Designing a minibinder against ribonuclease P protein

The binder covers an exposed beta sheet on the protein component of ribonuclease P from Actinomycetes. Valines and a leucine form a hydrophobic patch there, bordered by histidines and many positive charges.

Target sequence: MLPRAHRMVDPADFRTTSRQGARAGTPLVVVHCRTDEDPHGCLVGFVVPKREIKRATGRNRVKRQLRHLMRERLAHIPSGTHIVIRANAAALESSYEELGNQLDNALGRALRKCRTRRSTSLPQQADNGARQ

Starting binder, 93 residues: PPTPKERLADIYIRENLVAFIRELGLPEVAERFDREAEAKWRAGRAIAEVAGRILDRVLAGDPRAGRIFRYFEQLLEEADDMEVYRVGPPASQ

Backbone model:
Amino acid sequence: MLPRAHRMVDPADFRTTSRQGARAGTPLVVVHCRTDEDPHGCLVGFVVPKREIKRATGRNRVKRQLRHLMRERLAHIPSGTHIVIRANAAALESSYEELGNQLDNALGRALRKCRTRRSTSLPQQADNGARQ
Amino acid sequence: PPTPKERLADIYIRENLVAFIRELGLPEVAERFDREAEAKWRAGRAIAEVAGRILDRVLAGDPRAGRIFRYFEQLLEEADDMEVYRVGPPASQ
């Protein structure tokens, strides 16, 4: 029965078992991440919306800061992980160090949620990892 | 299959649409949208290409639909302007 089946999929259960992406934010940035079955490595995207930062020069500066910060952090990103970083308006006036600290905070929380949904770290022995 | 930029755009668009629909007081609609978007994603479809049809169906007749579609158009523009980098595995794989 569709209504009962729909009701049996409790939002809390759905959030713990079927969430594919993860998000974590700070006042300066929001990080989205999602794992992908495709082993193309890691993709990183930067979004600096006009609705947050109206002048192109400001947007370009924040993009460059985020690009540089992420280049220093790429070694910590597992293969197959895709990341989108959005800047909030406050990033324009932040110091480079503060932006990096808040990026580290958001990135760490997002990656932990994305990869380690409880016991994701050790399950794969039974299905023959040699498939790839 | 979606390009690298399309994959990241889909993550950005989908996550922000779901959050916005919930903030407008439509949590069940947001869950339907997210569920259908996940199915399309797993089928290899670009969410930017299919999200409009999904939204039309799940929002049918709701007076808030116009705001959601305007936000969707904004997200498409922001995603199109996204700067994307591919990062390979560490040298030791």

The binder's first helix lies across the sheet, over target L43, V47 and V84, while a short binder strand pairs with the backbone of target C42, V44 and F46. All structures and binding outcomes here are computed predictions, not laboratory measurements. Each trial modifies the working design, the best so far, and replacements carry forward only if the variant ranks better.

1. The first replacement is M to F at position 82, a loop residue resting on target G45, V47 and V84. The variant ranks far worse. The binder shifts and the phenylalanine makes no lasting contact, suggesting that a rigid ring cannot fit where flexible methionine does.

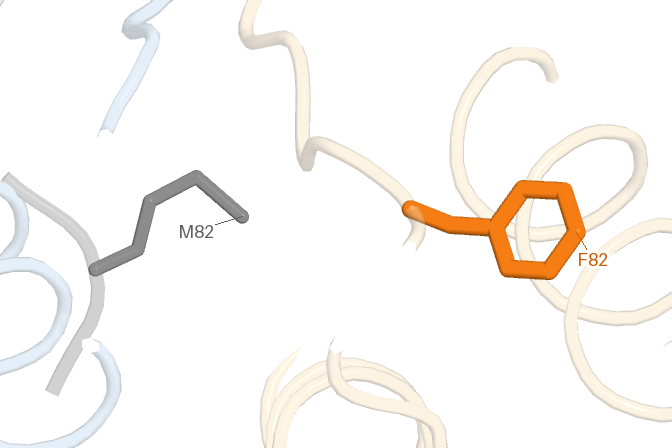
M (gray) to F (orange) at position 82, old binder overlaid on the new pose, with no target residue (otherwise blue) near enough to draw. Dashes in these pictures mark polar contacts in a single prediction; some don't hold up in repeat predictions, and the text doesn't count them.

2. In the first helix, I to M at position 11 changes a residue touching target R34 and H82. This is predicted to improve binding and joins the working design. Methionine keeps both contacts and adds target H32, C33, I83 and V84, probably because its longer, unbranched chain reaches farther across the sheet.

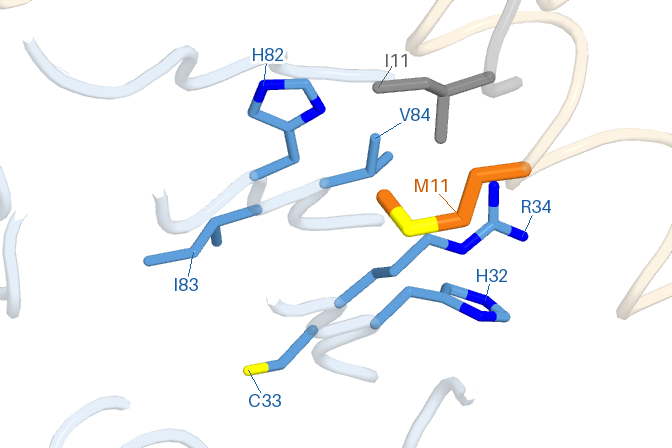
I to M at position 11, with target H32, C33, R34, H82, I83 and V84.

3. This trial combines M to S at position 11, R to Q at 14, E to I at 38 and R to V at 42. Binder M11 lies on the sheet, E38 pairs with target R19, and both arginines sit near that same positive charge. The combination ranks far worse, with no reliable placement on the target. Losing methionine's packing is a plausible cause, though it is not isolated.

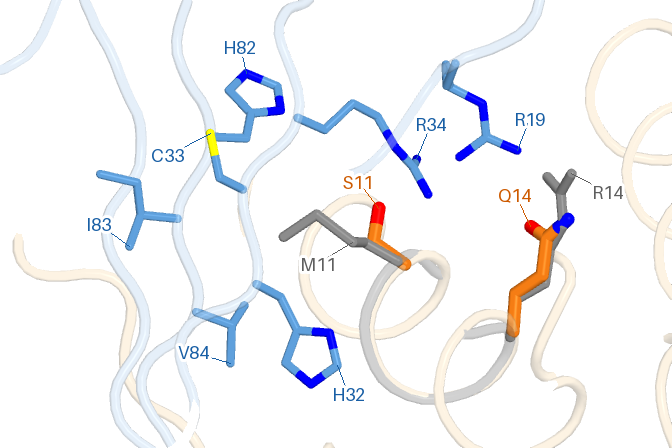
M to S at position 11 and R to Q at 14, overlaid on the earlier pose near target R19, R34 and H82.

4. Next comes G to R at position 88, a loop residue without a stable target contact. The replacement is predicted to be harmful. Arginine finds no partner either, and although binder E38 switches from target R19 to R34, the contacts offer no clear explanation.

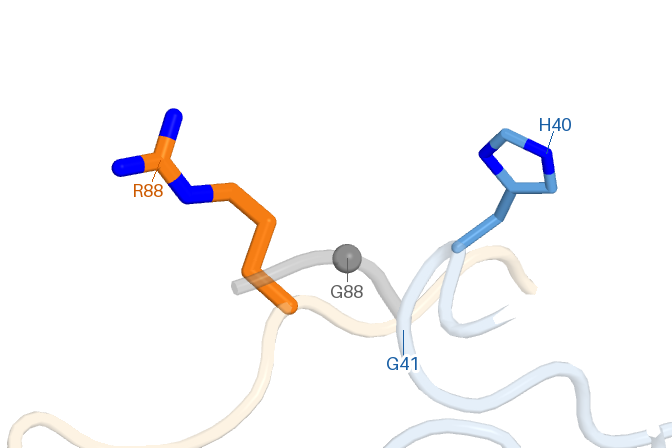
G to R at position 88, with target H40 and G41.

5. L to I at position 8 alters a first-helix residue nestled against target L43, V44, H82 and V84. It ranks worse. Isoleucine loses target H82, and neighboring binder contacts thin out, so branching closer to the backbone seems to fit less well.

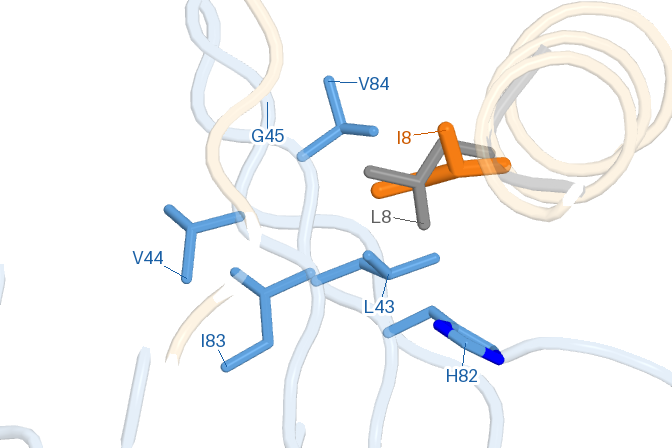
L to I at position 8, with target L43, V44, H82 and V84.

6. In the second helix, E to D at position 38 shortens a side chain salt-bridged to target R19. The change is predicted to be harmless but brings no gain, so it is not kept. Aspartate preserves the bridge, which apparently tolerates either length.

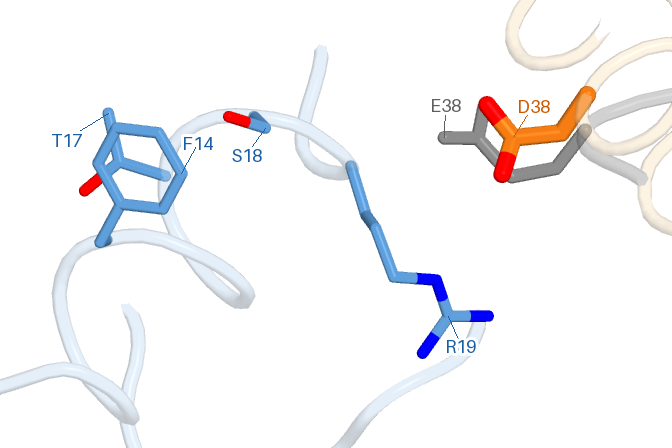
E to D at position 38, with target T17, S18 and R19.

7. R to E at position 86 reverses the charge of a strand residue leaning on target L43. This is predicted to impair binding. Glutamate still touches that leucine, but nearby target D38 may repel it.

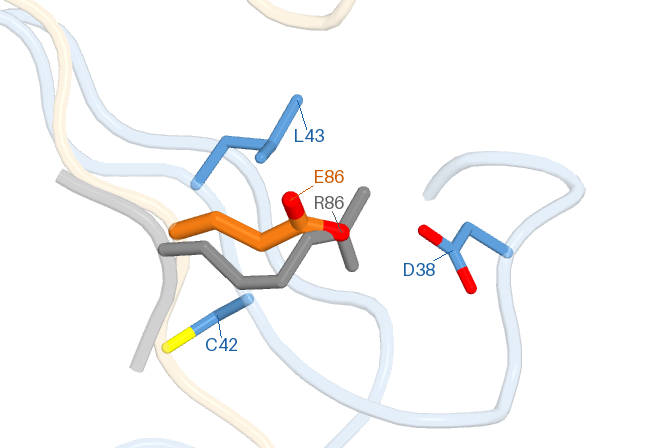
R to E at position 86, with target D38, C42 and L43.

8. The replacements are L to R at position 8, A to S at 39, Q to R at 74 and P to N at 89. Binder L8 occupies the hydrophobic patch, A39 has no regular partner, and Q74 and P89 graze target R51 and G41, respectively. Together they are predicted to be very harmful. No dependable complex emerges, possibly because a charge would be buried at position 8, though the other replacements may contribute.

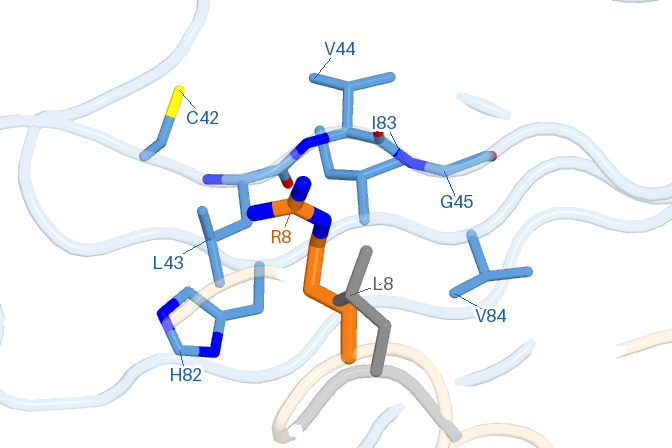
L to R at position 8, overlaid on the earlier pose near target L43, V44 and V84.

9. Here we have P to T at position 4, E to A at 15, E to K at 78 and V to L at 87. On the target, the old residues touch, in order, L43; H32 and R34; V47 and P49; and C42 and L74. The variant ranks far worse. The binder moves, and alanine loses glutamate's hydrogen bond and salt bridge. Leucine keeps the backbone bond but now meets target V44, M70 and R71. Lost polar contacts and altered packing may both matter.

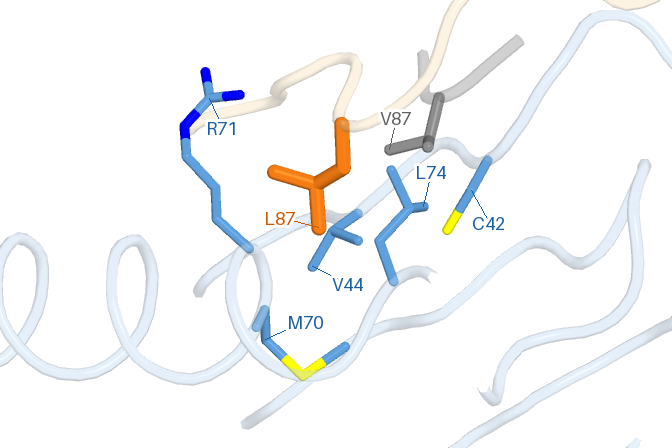
V to L at position 87, with target C42, V44, M70, R71 and L74.

10. R to D at position 14 puts an acid where the first helix holds a positive charge near target R19 and R34. It is predicted to impair binding severely. The binder has no trustworthy placement, a result that simple charge matching does not explain. Aspartate's poor helix-forming tendency may be responsible.

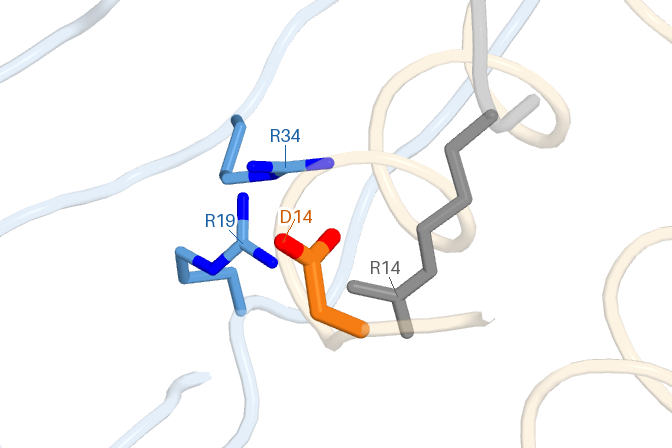
R to D at position 14, overlaid on the earlier pose near target R19 and R34.

11. This trial makes Y to F at position 12, N to D at 16, E to D at 38 and Y to E at 85. Binder Y12 covers target H32, V47, V84 and R86. Binder N16 bonds to target H32, binder E38 to target R19, and binder Y85 lies against target F46 and R67. The set ranks far worse and yields no convincing complex. Removing the strand's aromatic ring is one suspect among several.

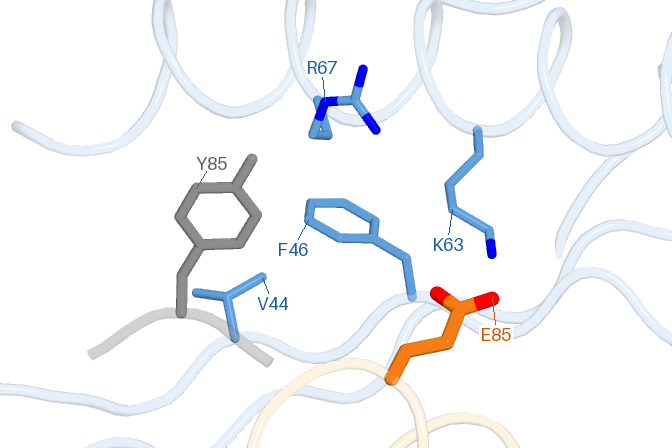
Y to E at position 85, overlaid on the earlier pose near target V44, F46 and R67.

12. Y to F at position 85 removes just a hydroxyl from the ring against target F46 and R67. The replacement is predicted to be harmful. Both contacts survive, as does the backbone bond to target V44, leaving the cause uncertain. A hydrogen bond to target R67 in the starting design suggests a polar role for the hydroxyl.

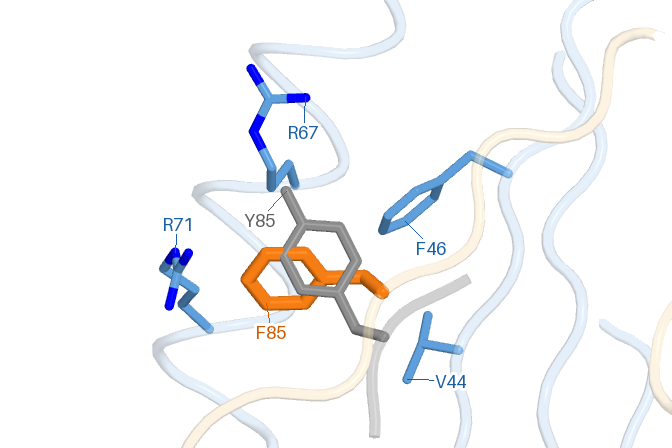
Y to F at position 85, with target V44, F46, R67 and R71.

13. Now R to F at position 7 accompanies E to P at 15, E to R at 78 and E to R at 83. Their old target partners are, in order, L43 and H82; H32 and R34; V47 and P49; and F46, K63 and R67. This is predicted to impair binding greatly, and the binder's position becomes uncertain. Proline could disrupt the helix, and arginine at 83 could turn a salt bridge with target R67 into repulsion.

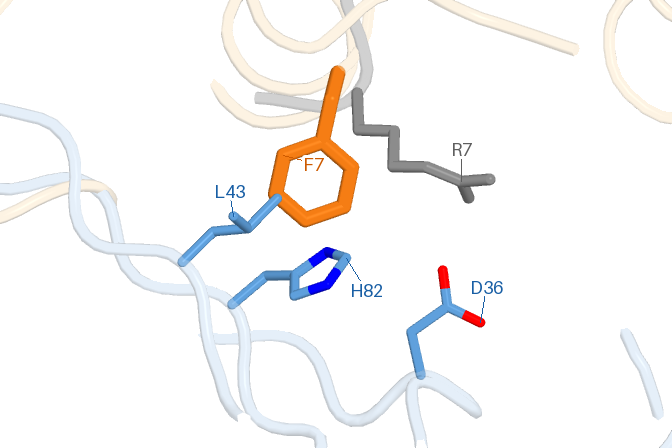
R to F at position 7, overlaid on the earlier pose near target D36, L43 and H82.

14. M to A at position 11 trims the side chain spanning target H32 to R34 and H82 to V84. It ranks worse. Alanine reaches only target R34, supporting the idea that this site needs bulk.

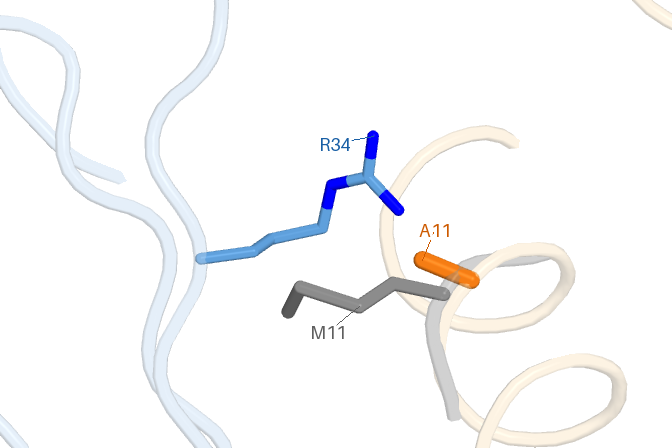
M to A at position 11, old binder overlaid on the new pose, with target R34.

15. This trial combines Y to F at position 12, E to F at 15, E to D at 38 and G to R at 52. Binder Y12 covers the sheet, E15 bonds to target H32 and R34, and binder E38 pairs with target R19, while binder G52 has no partner. The set is predicted to be helpful, and all four enter the working design. Binder F12 keeps tyrosine's contacts, F15 spreads over target G21, A22, H32 and R34, and binder N16 and A19 now reach target R23. Positions 38 and 52 make no persistent contact. Broader first-helix packing may explain the gain, but no single replacement can be credited.

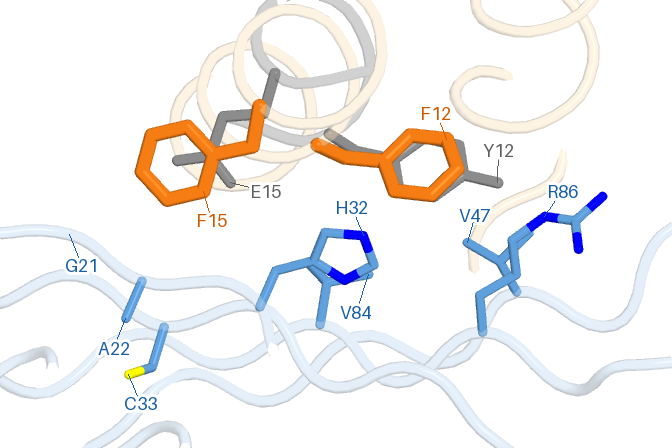
E to F at position 15 and Y to F at 12, with target G21, A22, H32, V47 and V84.

16. Next are F to S at position 12, F to Q at 15, R to Y at 42 and R to W at 86. Both phenylalanines lie on the sheet around target H32, binder R42 touches target R15 and T16, and binder R86 meets target L43. The variant ranks far worse, with no credible bound arrangement. Stripping two rings from the helix may remove too much packing, though the arginine replacements could also matter.

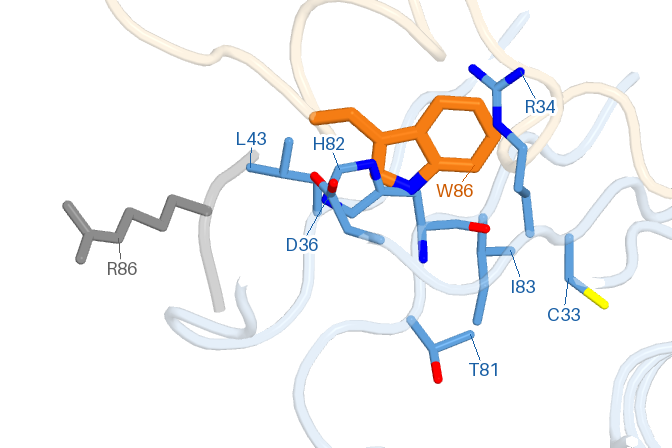
R to W at position 86, overlaid on the earlier pose near target D36, L43 and H82.

17. The replacements are P to Q at position 4, M to L at 11, F to Q at 15 and P to N at 89. Binder P4 touches target L43, binder M11 and F15 share target H32 and R34, and binder P89 brushes target H40. The variant ranks about the same and is not adopted. Leucine retains much of methionine's packing, while binder Q15 hydrogen-bonds to target H32 and the backbone of target Q20, A22 and C33. Those bonds may compensate for the missing ring.

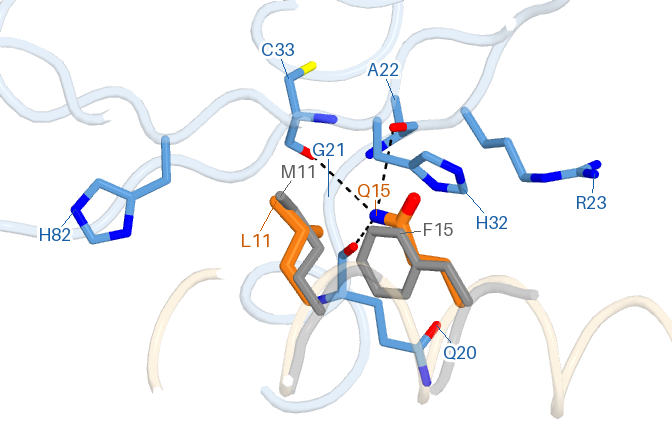
M to L at position 11 and F to Q at 15, with target Q20, A22, H32, C33 and H82.

The best design comes from trial 15 and ranks far better than the start. It carries I to M at position 11, Y to F at 12, E to F at 15, E to D at 38 and G to R at 52.

Final sequence: PPTPKERLADMFIRFNLVAFIRELGLPEVAERFDREADAKWRAGRAIAEVARRILDRVLAGDPRAGRIFRYFEQLLEEADDMEVYRVGPPASQ

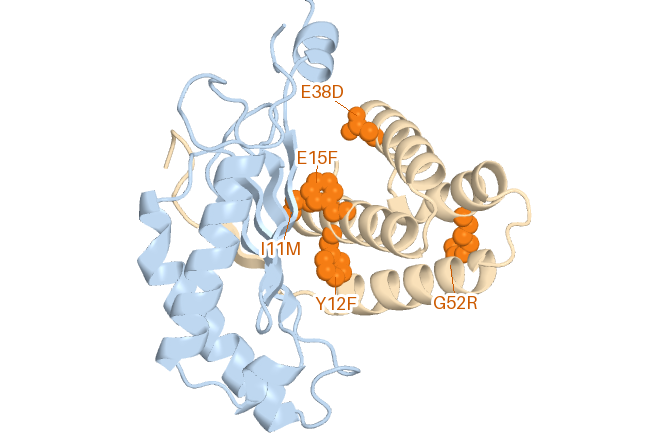
The final complex, target pale blue and binder pale orange, with side chains that differ from the start as orange spheres.

For this target, the predictions favor a helix packed closely on the sheet, with leucine at binder position 8, a long hydrophobic side chain such as methionine at 11 and an aromatic ring at 12. Position 15 appears to accept phenylalanine packing or glutamine hydrogen bonds. They also favor flexible methionine at 82, followed by a strand paired with the sheet's edge that retains E83 near target K63 and R67, then binder Y85, R86 and V87. Position 38 tolerates either acid. They argue against shrinking position 11, putting phenylalanine at 82 or 85 or arginine at 88, and assuming that an acid, as at 14 or 86, will help simply because the target is positively charged.